A glutamate on a strand of the immunity protein Imm1 from Lentzea offers both its side chain and its backbone to the nanobody studied here. All structures are modelled, and every outcome comes from comparing predicted interfaces rather than from measurement.

The target sequence is: MSELAREFLMYVHTRANDRSAKRECWSYTRGEVTLTLGLGPGVGFALWTDGGSEWITSGGTNEDPVTYETDEETTEDFPAGCEHPIEVIIGVLERFVEHEDRSSDVRWASFRAASTRE

The starting nanobody is: QVQLVESGGGLVQAGGSLRLSCAASGFTLSVWRMEWYRQAPGKEREGVASLARFGHGTRYADSVKGRFTISRDNAKNTVYLQMNSLKPEDTAVYYCNVKNTGSFGGPKEYWGQGTQVTVSA

Here is the predicted structure of the unmutated complex.
Amino acid sequence: MSELAREFLMYVHTRANDRSAKRECWSYTRGEVTLTLGLGPGVGFALWTDGGSEWITSGGTNEDPVTYETDEETTEDFPAGCEHPIEVIIGVLERFVEHEDRSSDVRWASFRAASTRE
Amino acid sequence: QVQLVESGGGLVQAGGSLRLSCAASGFTLSVWRMEWYRQAPGKEREGVASLARFGHGTRYADSVKGRFTISRDNAKNTVYLQMNSLKPEDTAVYYCNVKNTGSFGGPKEYWGQGTQVTVSA
Repeated sequence: MSELAREFLMYVHTRANDRSAKRECWSYTRGEVTLTLGLGPGVGFALWTDGGSEWITSGGTNEDPVTYETDEETTEDFPAGCEHPIEVIIGVLERFVEHEDRSSDVRWASFRAASTRE
Repeated sequence: QVQLVESGGGLVQAGGSLRLSCAASGFTLSVWRMEWYRQAPGKEREGVASLARFGHGTRYADSVKGRFTISRDNAKNTVYLQMNSLKPEDTAVYYCNVKNTGSFGGPKEYWGQGTQVTVSA
């Protein structure tokens, strides 16, 4: 496991312990795959992108779409059901950095491709 | 290894259309903020169009609203600028820009080399 991957894991664990954390997104790229984590207060989501396919965690706890800060002063909405307990999201990250695998311990749904907008 | 390559510029008559492309290699665009800028001779570079990181927002300069459309094709790892109803005032070098402020430990910004658009009266 690379030094950067270890640093990201440690960062996410720090954020998992912060119950006042704002909902923000962080991305980590390995080869052609980018894993984006939404990190919030005790919850989060994962978004997997691999060269034209986008998958987001599903079957989770939020009944309505949820808003995350995705860039400086920019927020975007993410689907109902995307959020899971942060420990689940840490497990997704661990699987990705150790094995390059999309975790089978959580459900995934297709994420709407922005290329079909406007 | 990161590369952004613009294409699709050229000479066009006023009222015409062009579609600019910006193809990315060495990374996946689908989680990056994507922007087009332009710079006319003797003027400052200005923002033209912006697409939010996850595709849920677009912004346009007032001078191009209703005429220009930013989009992306994730399968081709490419961002586009569709330019319709072109005017001589649109003459400029157009630059592709991508930003990812949420990339853990990675670079935050890349620019393309630019492509010339010339609109004749």

Numbering runs sequentially along each chain, not by an antibody scheme. That glutamate is the target's Glu76, which meets the binder's CDR2, while CDR3 lies against the target's Ser27 strand and a nearby helix. Every change is in the binder, and each variant is built on and compared with the running best, initially the starting design.

Problem: What follows from Phe54 to Tyr in CDR2 and Phe104 to Ser in CDR3?

Solution: Predicted affinity falls sharply. The model cannot place this variant reliably. Phe54 originally rests against the target's Thr36, Leu47, Thr70, Glu76 and Phe78, and Phe104 against Leu4, Glu7, Phe8, Tyr11 and Trp26. Added polarity may disturb either largely hydrophobic patch.

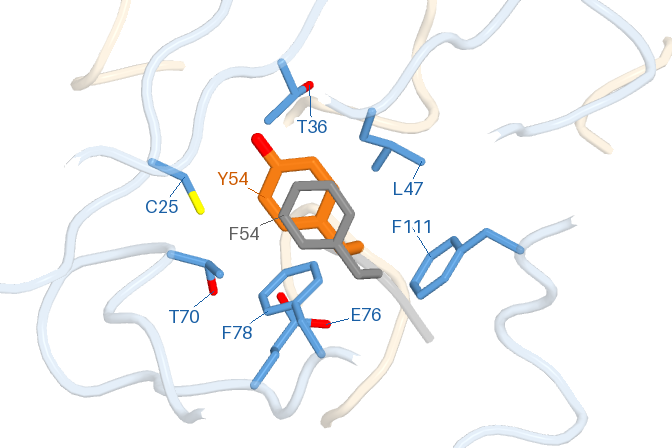
Phe54 to Tyr near the target's Leu47, Thr70 and Phe78, with the old side chain gray, the new orange and target residues blue. In every panel, a dashed line is a polar contact in that particular model; the discussion ignores those that don't recur across predictions.

Problem: What about Thr28 to Asn in CDR1 and Gly102 to Lys in CDR3?

Solution: The variant ranks higher and becomes the running best. Lys102 keeps glycine's backbone hydrogen bond to the target's Ser27, adds a salt bridge to Glu24 and lies along Cys25, Trp26 and Asp71. Position 28 stays peripheral, so lysine is the likelier contributor, although the binder's Arg33 loses its salt bridge to Asp71.

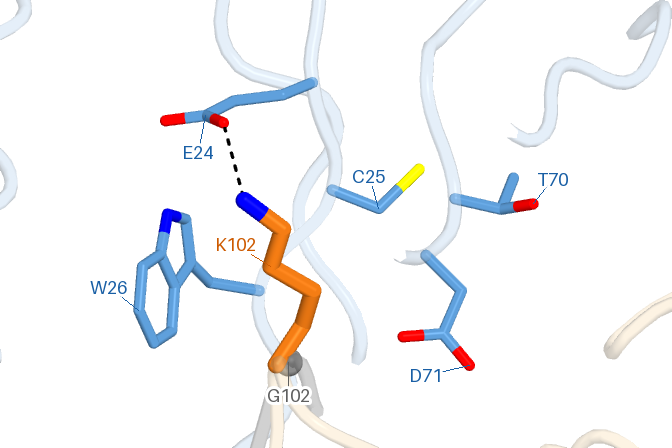
Gly102 to Lys near the target's Glu24, Trp26 and Asp71.

Problem: How do Arg53 to Tyr in CDR2 and Ser103 to Gly in CDR3 fare?

Solution: They are predicted to bind much worse. Arg53 hydrogen-bonds to the target's Ser27, Thr70 and Glu76, whereas tyrosine merely leans on Thr70. Neighbouring CDR2 backbone bonds to Glu76 also disappear. Position 103 makes little contact either way, which points toward the lost arginine network.

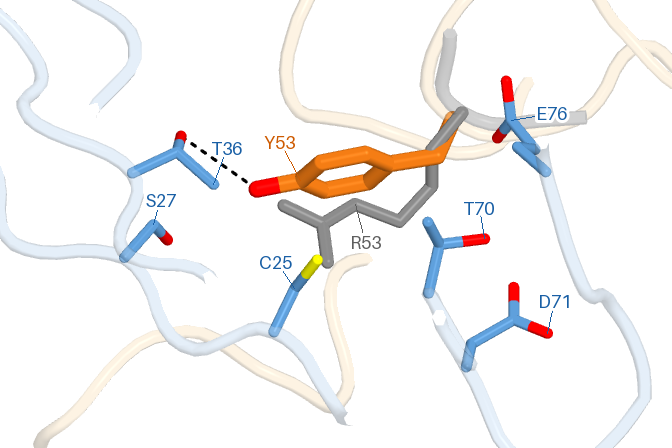
Arg53 to Tyr near the target's Ser27, Thr70 and Glu76.

Problem: What happens with Thr101 to Asn and Lys102 to Arg in CDR3?

Solution: Predicted affinity holds about level, so the running best stays. Asn101 preserves a hydrogen bond to the target's Asp71 but loses touch with Glu72. Arg102 bridges to Glu69 as well as Glu24 and gives up Cys25. Either positive side chain appears to suit this acidic patch.

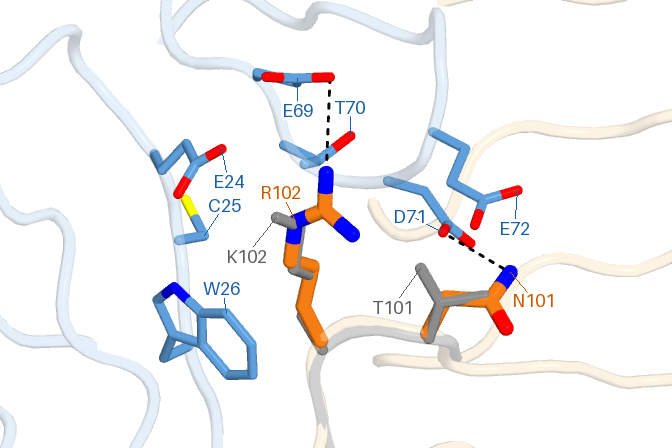
Lys102 to Arg and Thr101 to Asn near the target's Glu24, Glu69 and Asp71.

Problem: And Asn28 to Ile with Lys102 to Leu?

Solution: By the model, this variant is less likely to bind. Ile28 gains contact with the target's Thr49, Asp50 and Gly51. Leu102 still lies along Cys25 and Trp26 but cannot form a salt bridge to Glu24, suggesting that charge matters here alongside bulk.

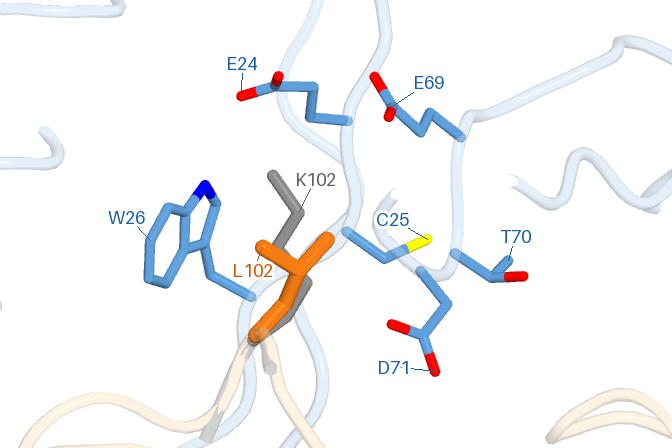
Lys102 to Leu near the target's Glu24, Cys25 and Trp26.

Problem: What comes of Ser30 to Ile in CDR1 and Lys99 to Asp in CDR3?

Solution: The ranking hardly moves, and neither change is kept. Ile30 trades a hydrogen bond to the target's Glu54 for nonpolar contact extending to Thr49, Phe111 and Ala113. Position 99, previously marginal, now puts negative charge near the target's Asp71. Gains and costs may cancel.

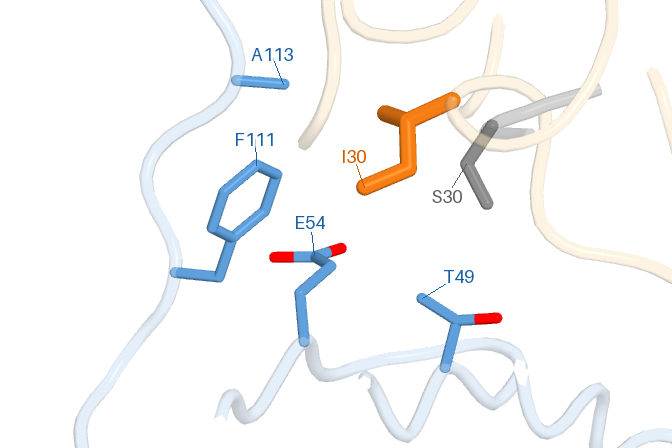
Ser30 to Ile near the target's Thr49, Glu54 and Phe111.

Problem: Where do Leu51 to Phe in CDR2 and Phe104 to Val lead?

Solution: Predicted affinity is about the same, and the running best stands. Position 51 loses its contact with the target's Thr116. Val104 gives up Glu7 and Tyr11 but retains Leu4, Phe8 and Trp26 and reaches Tyr28, so a smaller hydrophobic residue seems adequate.

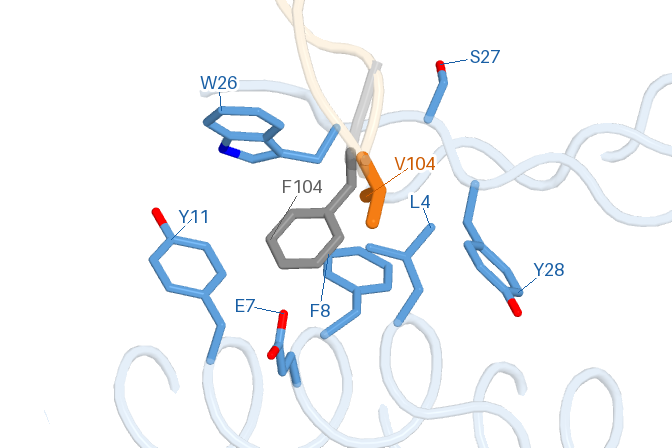
Phe104 to Val near the target's Leu4, Phe8 and Trp26.

Problem: What do Ala52 to Thr in CDR2 and Ser103 to Asp do?

Solution: Predicted affinity rises, making this the running best. Alanine only rests against the target's Glu76; threonine adds a hydrogen bond to it and reaches Thr74. Asp103, like serine, only grazes the target. The new hydroxyl is a plausible cause, though neither change is tested alone.

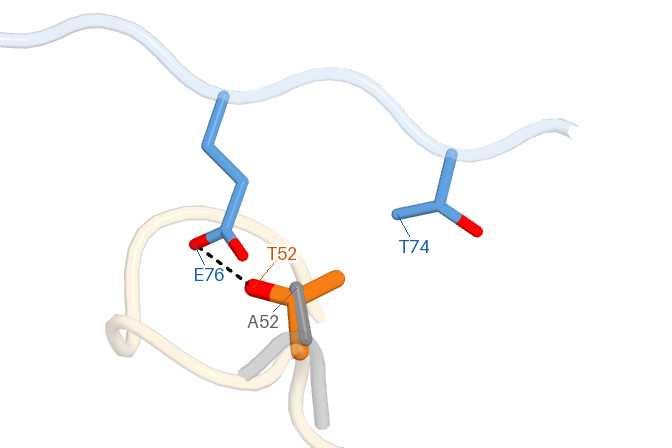
Ala52 to Thr near the target's Thr74 and Glu76.

Problem: How does Thr52 to Pro with Arg53 to Tyr compare?

Solution: It ranks far lower. Both new residues only brush the target's Glu76. Threonine's hydrogen bond and arginine's bonds to Ser27, Thr70 and Glu76 vanish, while the binder's Phe54 loses Thr36 and Thr70. The loop appears to loosen as a whole.

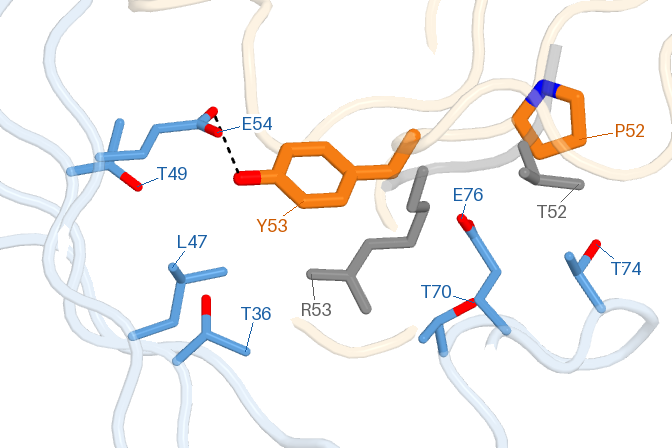
Arg53 to Tyr and Thr52 to Pro near the target's Thr70, Thr74 and Glu76.

Problem: What about Gly55 to Phe in CDR2 and Gly105 to Ala in CDR3?

Solution: The model sees little difference, so both glycines stay. Phe55 keeps the backbone bond to the target's Glu76 and adds contact with Asp77, Phe78 and Phe111, while position 105 still skims Leu4. The contacts do not explain why the extra surface brings no gain.

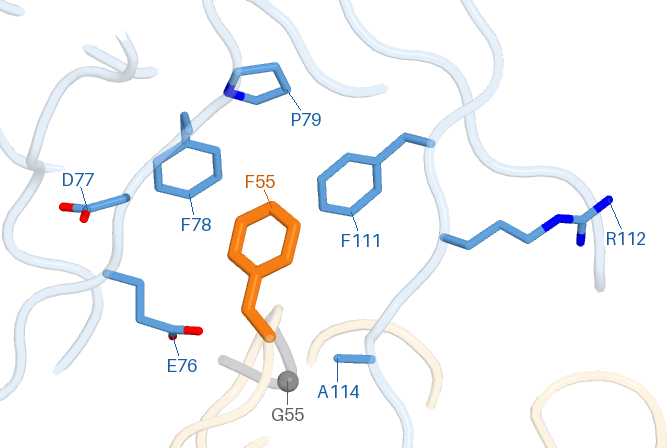
Gly55 to Phe near the target's Asp77, Phe78 and Phe111.

Problem: What is the effect of Ser30 to Arg and Phe54 to Lys?

Solution: Predicted affinity is far lower. The binder shifts, with Arg30 bridging to the target's Glu76 where serine had touched Glu54. Lys54 holds none of phenylalanine's contacts, probably because a charged tip is costly to bury beside Leu47 and Phe78.

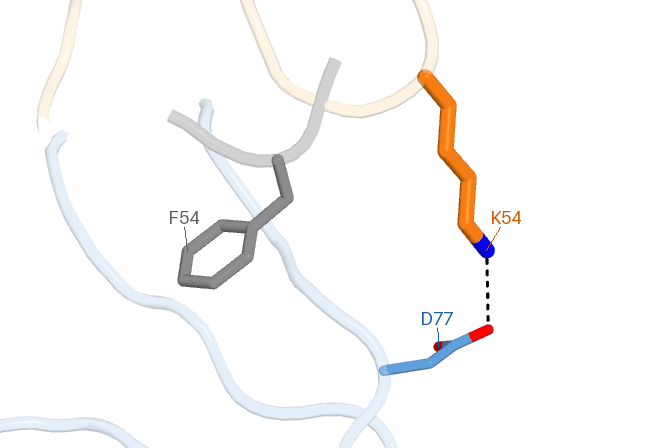
Phe54 to Lys near the target's Asp77, with the old binder laid onto the new pose.

Problem: How do Lys102 to Ile and Phe104 to Ser turn out?

Solution: The pair is predicted to bind much worse. Ile102 forfeits the salt bridge to the target's Glu24. Ser104 adds a hydrogen bond to the Ser27 backbone but abandons Leu4, Glu7, Tyr11 and Trp26. Both backbone links to Ser27 survive, so these alone seem insufficient.

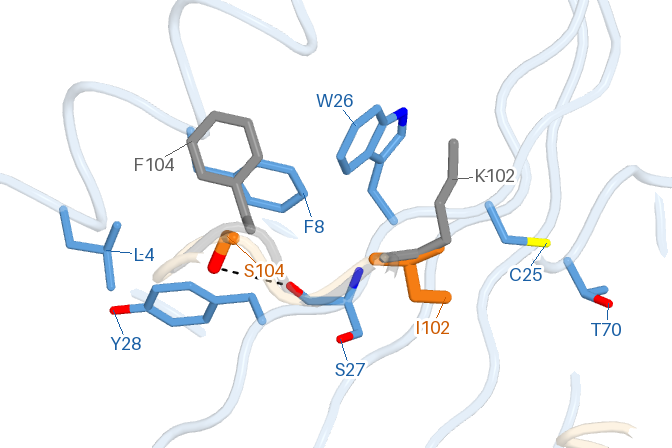
Phe104 to Ser and Lys102 to Ile near the target's Phe8, Trp26 and Ser27.

Problem: What results from Phe54 to Leu and Gly105 to Tyr?

Solution: Predicted affinity drops steeply. Leu54 keeps the target's Glu76, Phe78 and Phe111 but misses Thr36, Leu47 and Thr70. Tyr105 settles against Leu4, while the binder's Phe104 loses Trp26. Either shorter reach at 54 or crowding at 105 could be responsible.

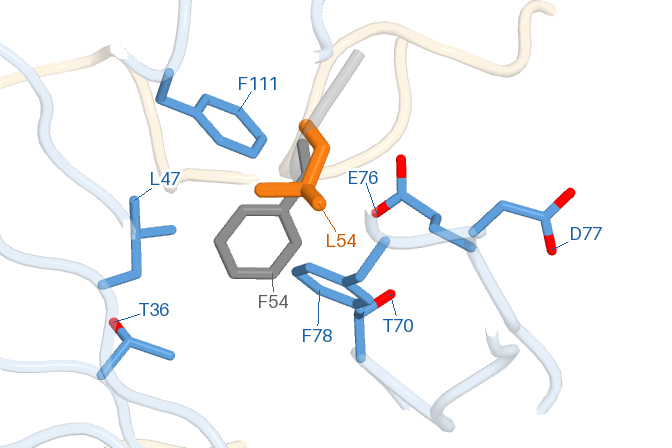
Phe54 to Leu near the target's Thr70, Phe78 and Phe111.

Problem: And Thr52 to Pro with Asp103 to Met?

Solution: This variant ranks lower. Pro52 still touches the target's Thr74 and Glu76 but has no hydroxyl to bond with the glutamate. Met103 makes closer contact than aspartate, against Ser27 and Tyr28, apparently without compensating.

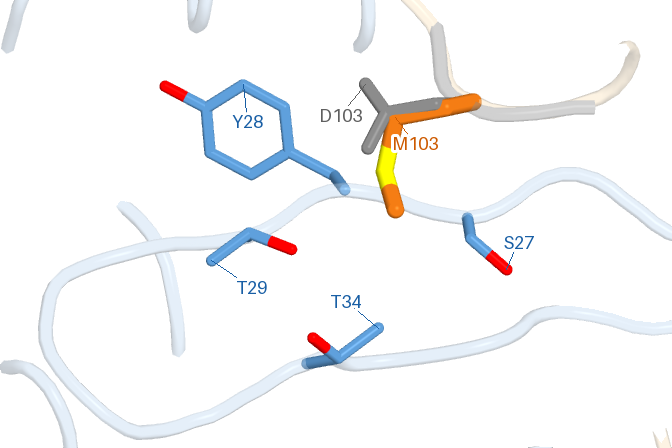
Asp103 to Met near the target's Ser27 and Tyr28.

Problem: What happens with Thr52 to Ile and Gly55 to Glu?

Solution: Predicted affinity falls. Ile52 is branched like threonine and touches the same residues, but loses the hydrogen bond to the target's Glu76. Glu55 gains a bond to the backbone of Asp77 while bringing like charges together. Either change may hurt.

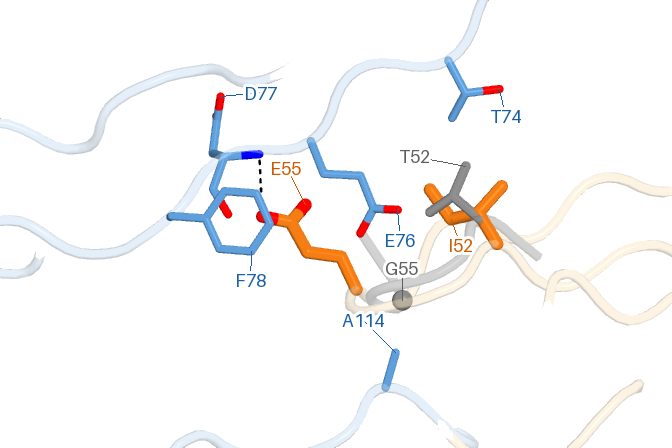
Gly55 to Glu and Thr52 to Ile near the target's Glu76 and Asp77.

Problem: How does Thr52 to Arg with Arg53 to Thr fare?

Solution: The swap is predicted to bind worse. Arg52 bonds to the backbone of the target's Thr75 in place of Glu76. Thr53 retains only its backbone bond to Glu76, losing Ser27, Thr70 and Asp71. Arginine's reach seems useful specifically from position 53.

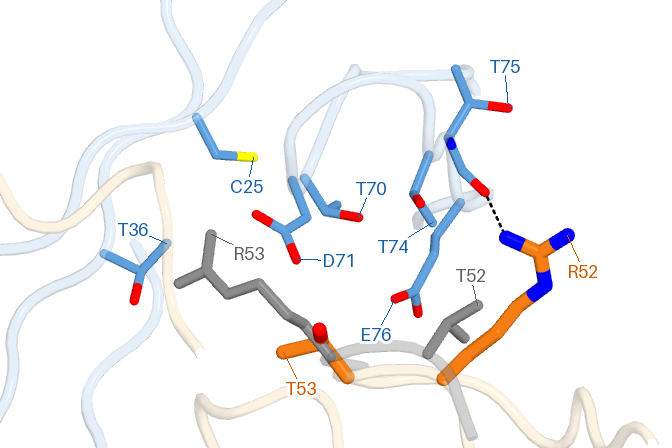
Arg53 to Thr and Thr52 to Arg near the target's Thr70, Thr75 and Glu76.

Problem: What comes of Phe54 to Val and Gly105 to Ile?

Solution: By the model, binding is much less likely. Val54 keeps the target's Glu76 and Phe78 and gains a backbone bond to Ala114, but loses Thr36, Leu47, Thr70 and Phe111. Ile105 adds contact with Leu4 and Tyr28. Valine may be too short, though bulk at 105 again clouds the comparison.

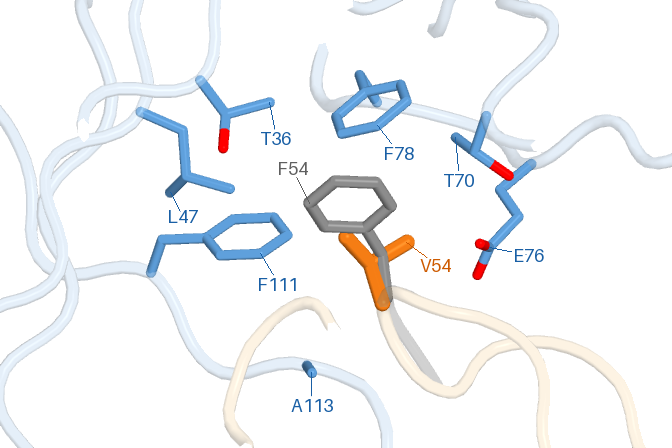
Phe54 to Val near the target's Thr70, Glu76 and Phe78.

Problem: Where do Phe54 to Met and Gly55 to His lead?

Solution: Predicted affinity is higher, and this becomes the running best. Met54 gives up the target's Thr36 and Leu47 but keeps Glu76, Phe78, Phe111 and, unlike leucine or valine, Thr70. His55 loses glycine's backbone bond to Glu76, while the binder's Arg53 regains close contact with Thr70. A flexible, unbranched side chain may fit well, but the contacts do not fully explain the gain.

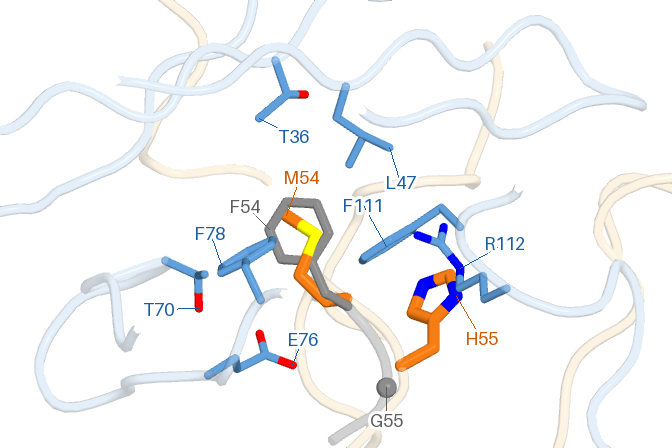
Phe54 to Met and Gly55 to His near the target's Thr70, Phe78 and Phe111.

That variant is the best overall and ranks far above the start, with a confidently predicted interface. It carries Thr28 to Asn, Ala52 to Thr, Phe54 to Met, Gly55 to His, Gly102 to Lys and Ser103 to Asp.

Its sequence is: QVQLVESGGGLVQAGGSLRLSCAASGFNLSVWRMEWYRQAPGKEREGVASLTRMHHGTRYADSVKGRFTISRDNAKNTVYLQMNSLKPEDTAVYYCNVKNTKDFGGPKEYWGQGTQVTVSA

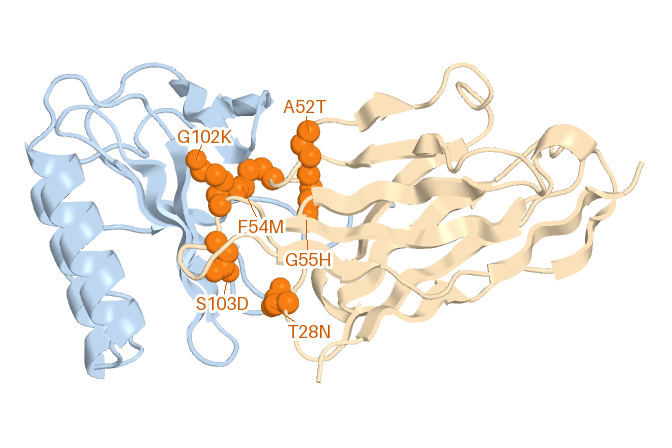
The final complex, with the target pale blue, the binder pale orange and side chains differing from the start as orange spheres.

Against this target, the predictions favor two anchoring loops, though paired changes make each position's role an inference. In CDR2, they favor threonine at 52 bonding to the target's Glu76, arginine at 53 linking Ser27 and Thr70, and methionine or phenylalanine at 54 spanning Thr70, Phe78 and Phe111. In CDR3, they favor lysine or arginine at 102 facing Glu24, and phenylalanine or valine at 104 against Leu4, Phe8 and Trp26, with both backbones bonded to Ser27.

The predictions argue against losing the hydroxyl at 52 or the arginine at 53, against charged or branched aliphatic residues at 54, against swapping the charge at 102 for hydrophobic bulk, and against serine at 104. Extra nonpolar contact at 28, 30, 55, 103 or 105 brings no evident predicted gain.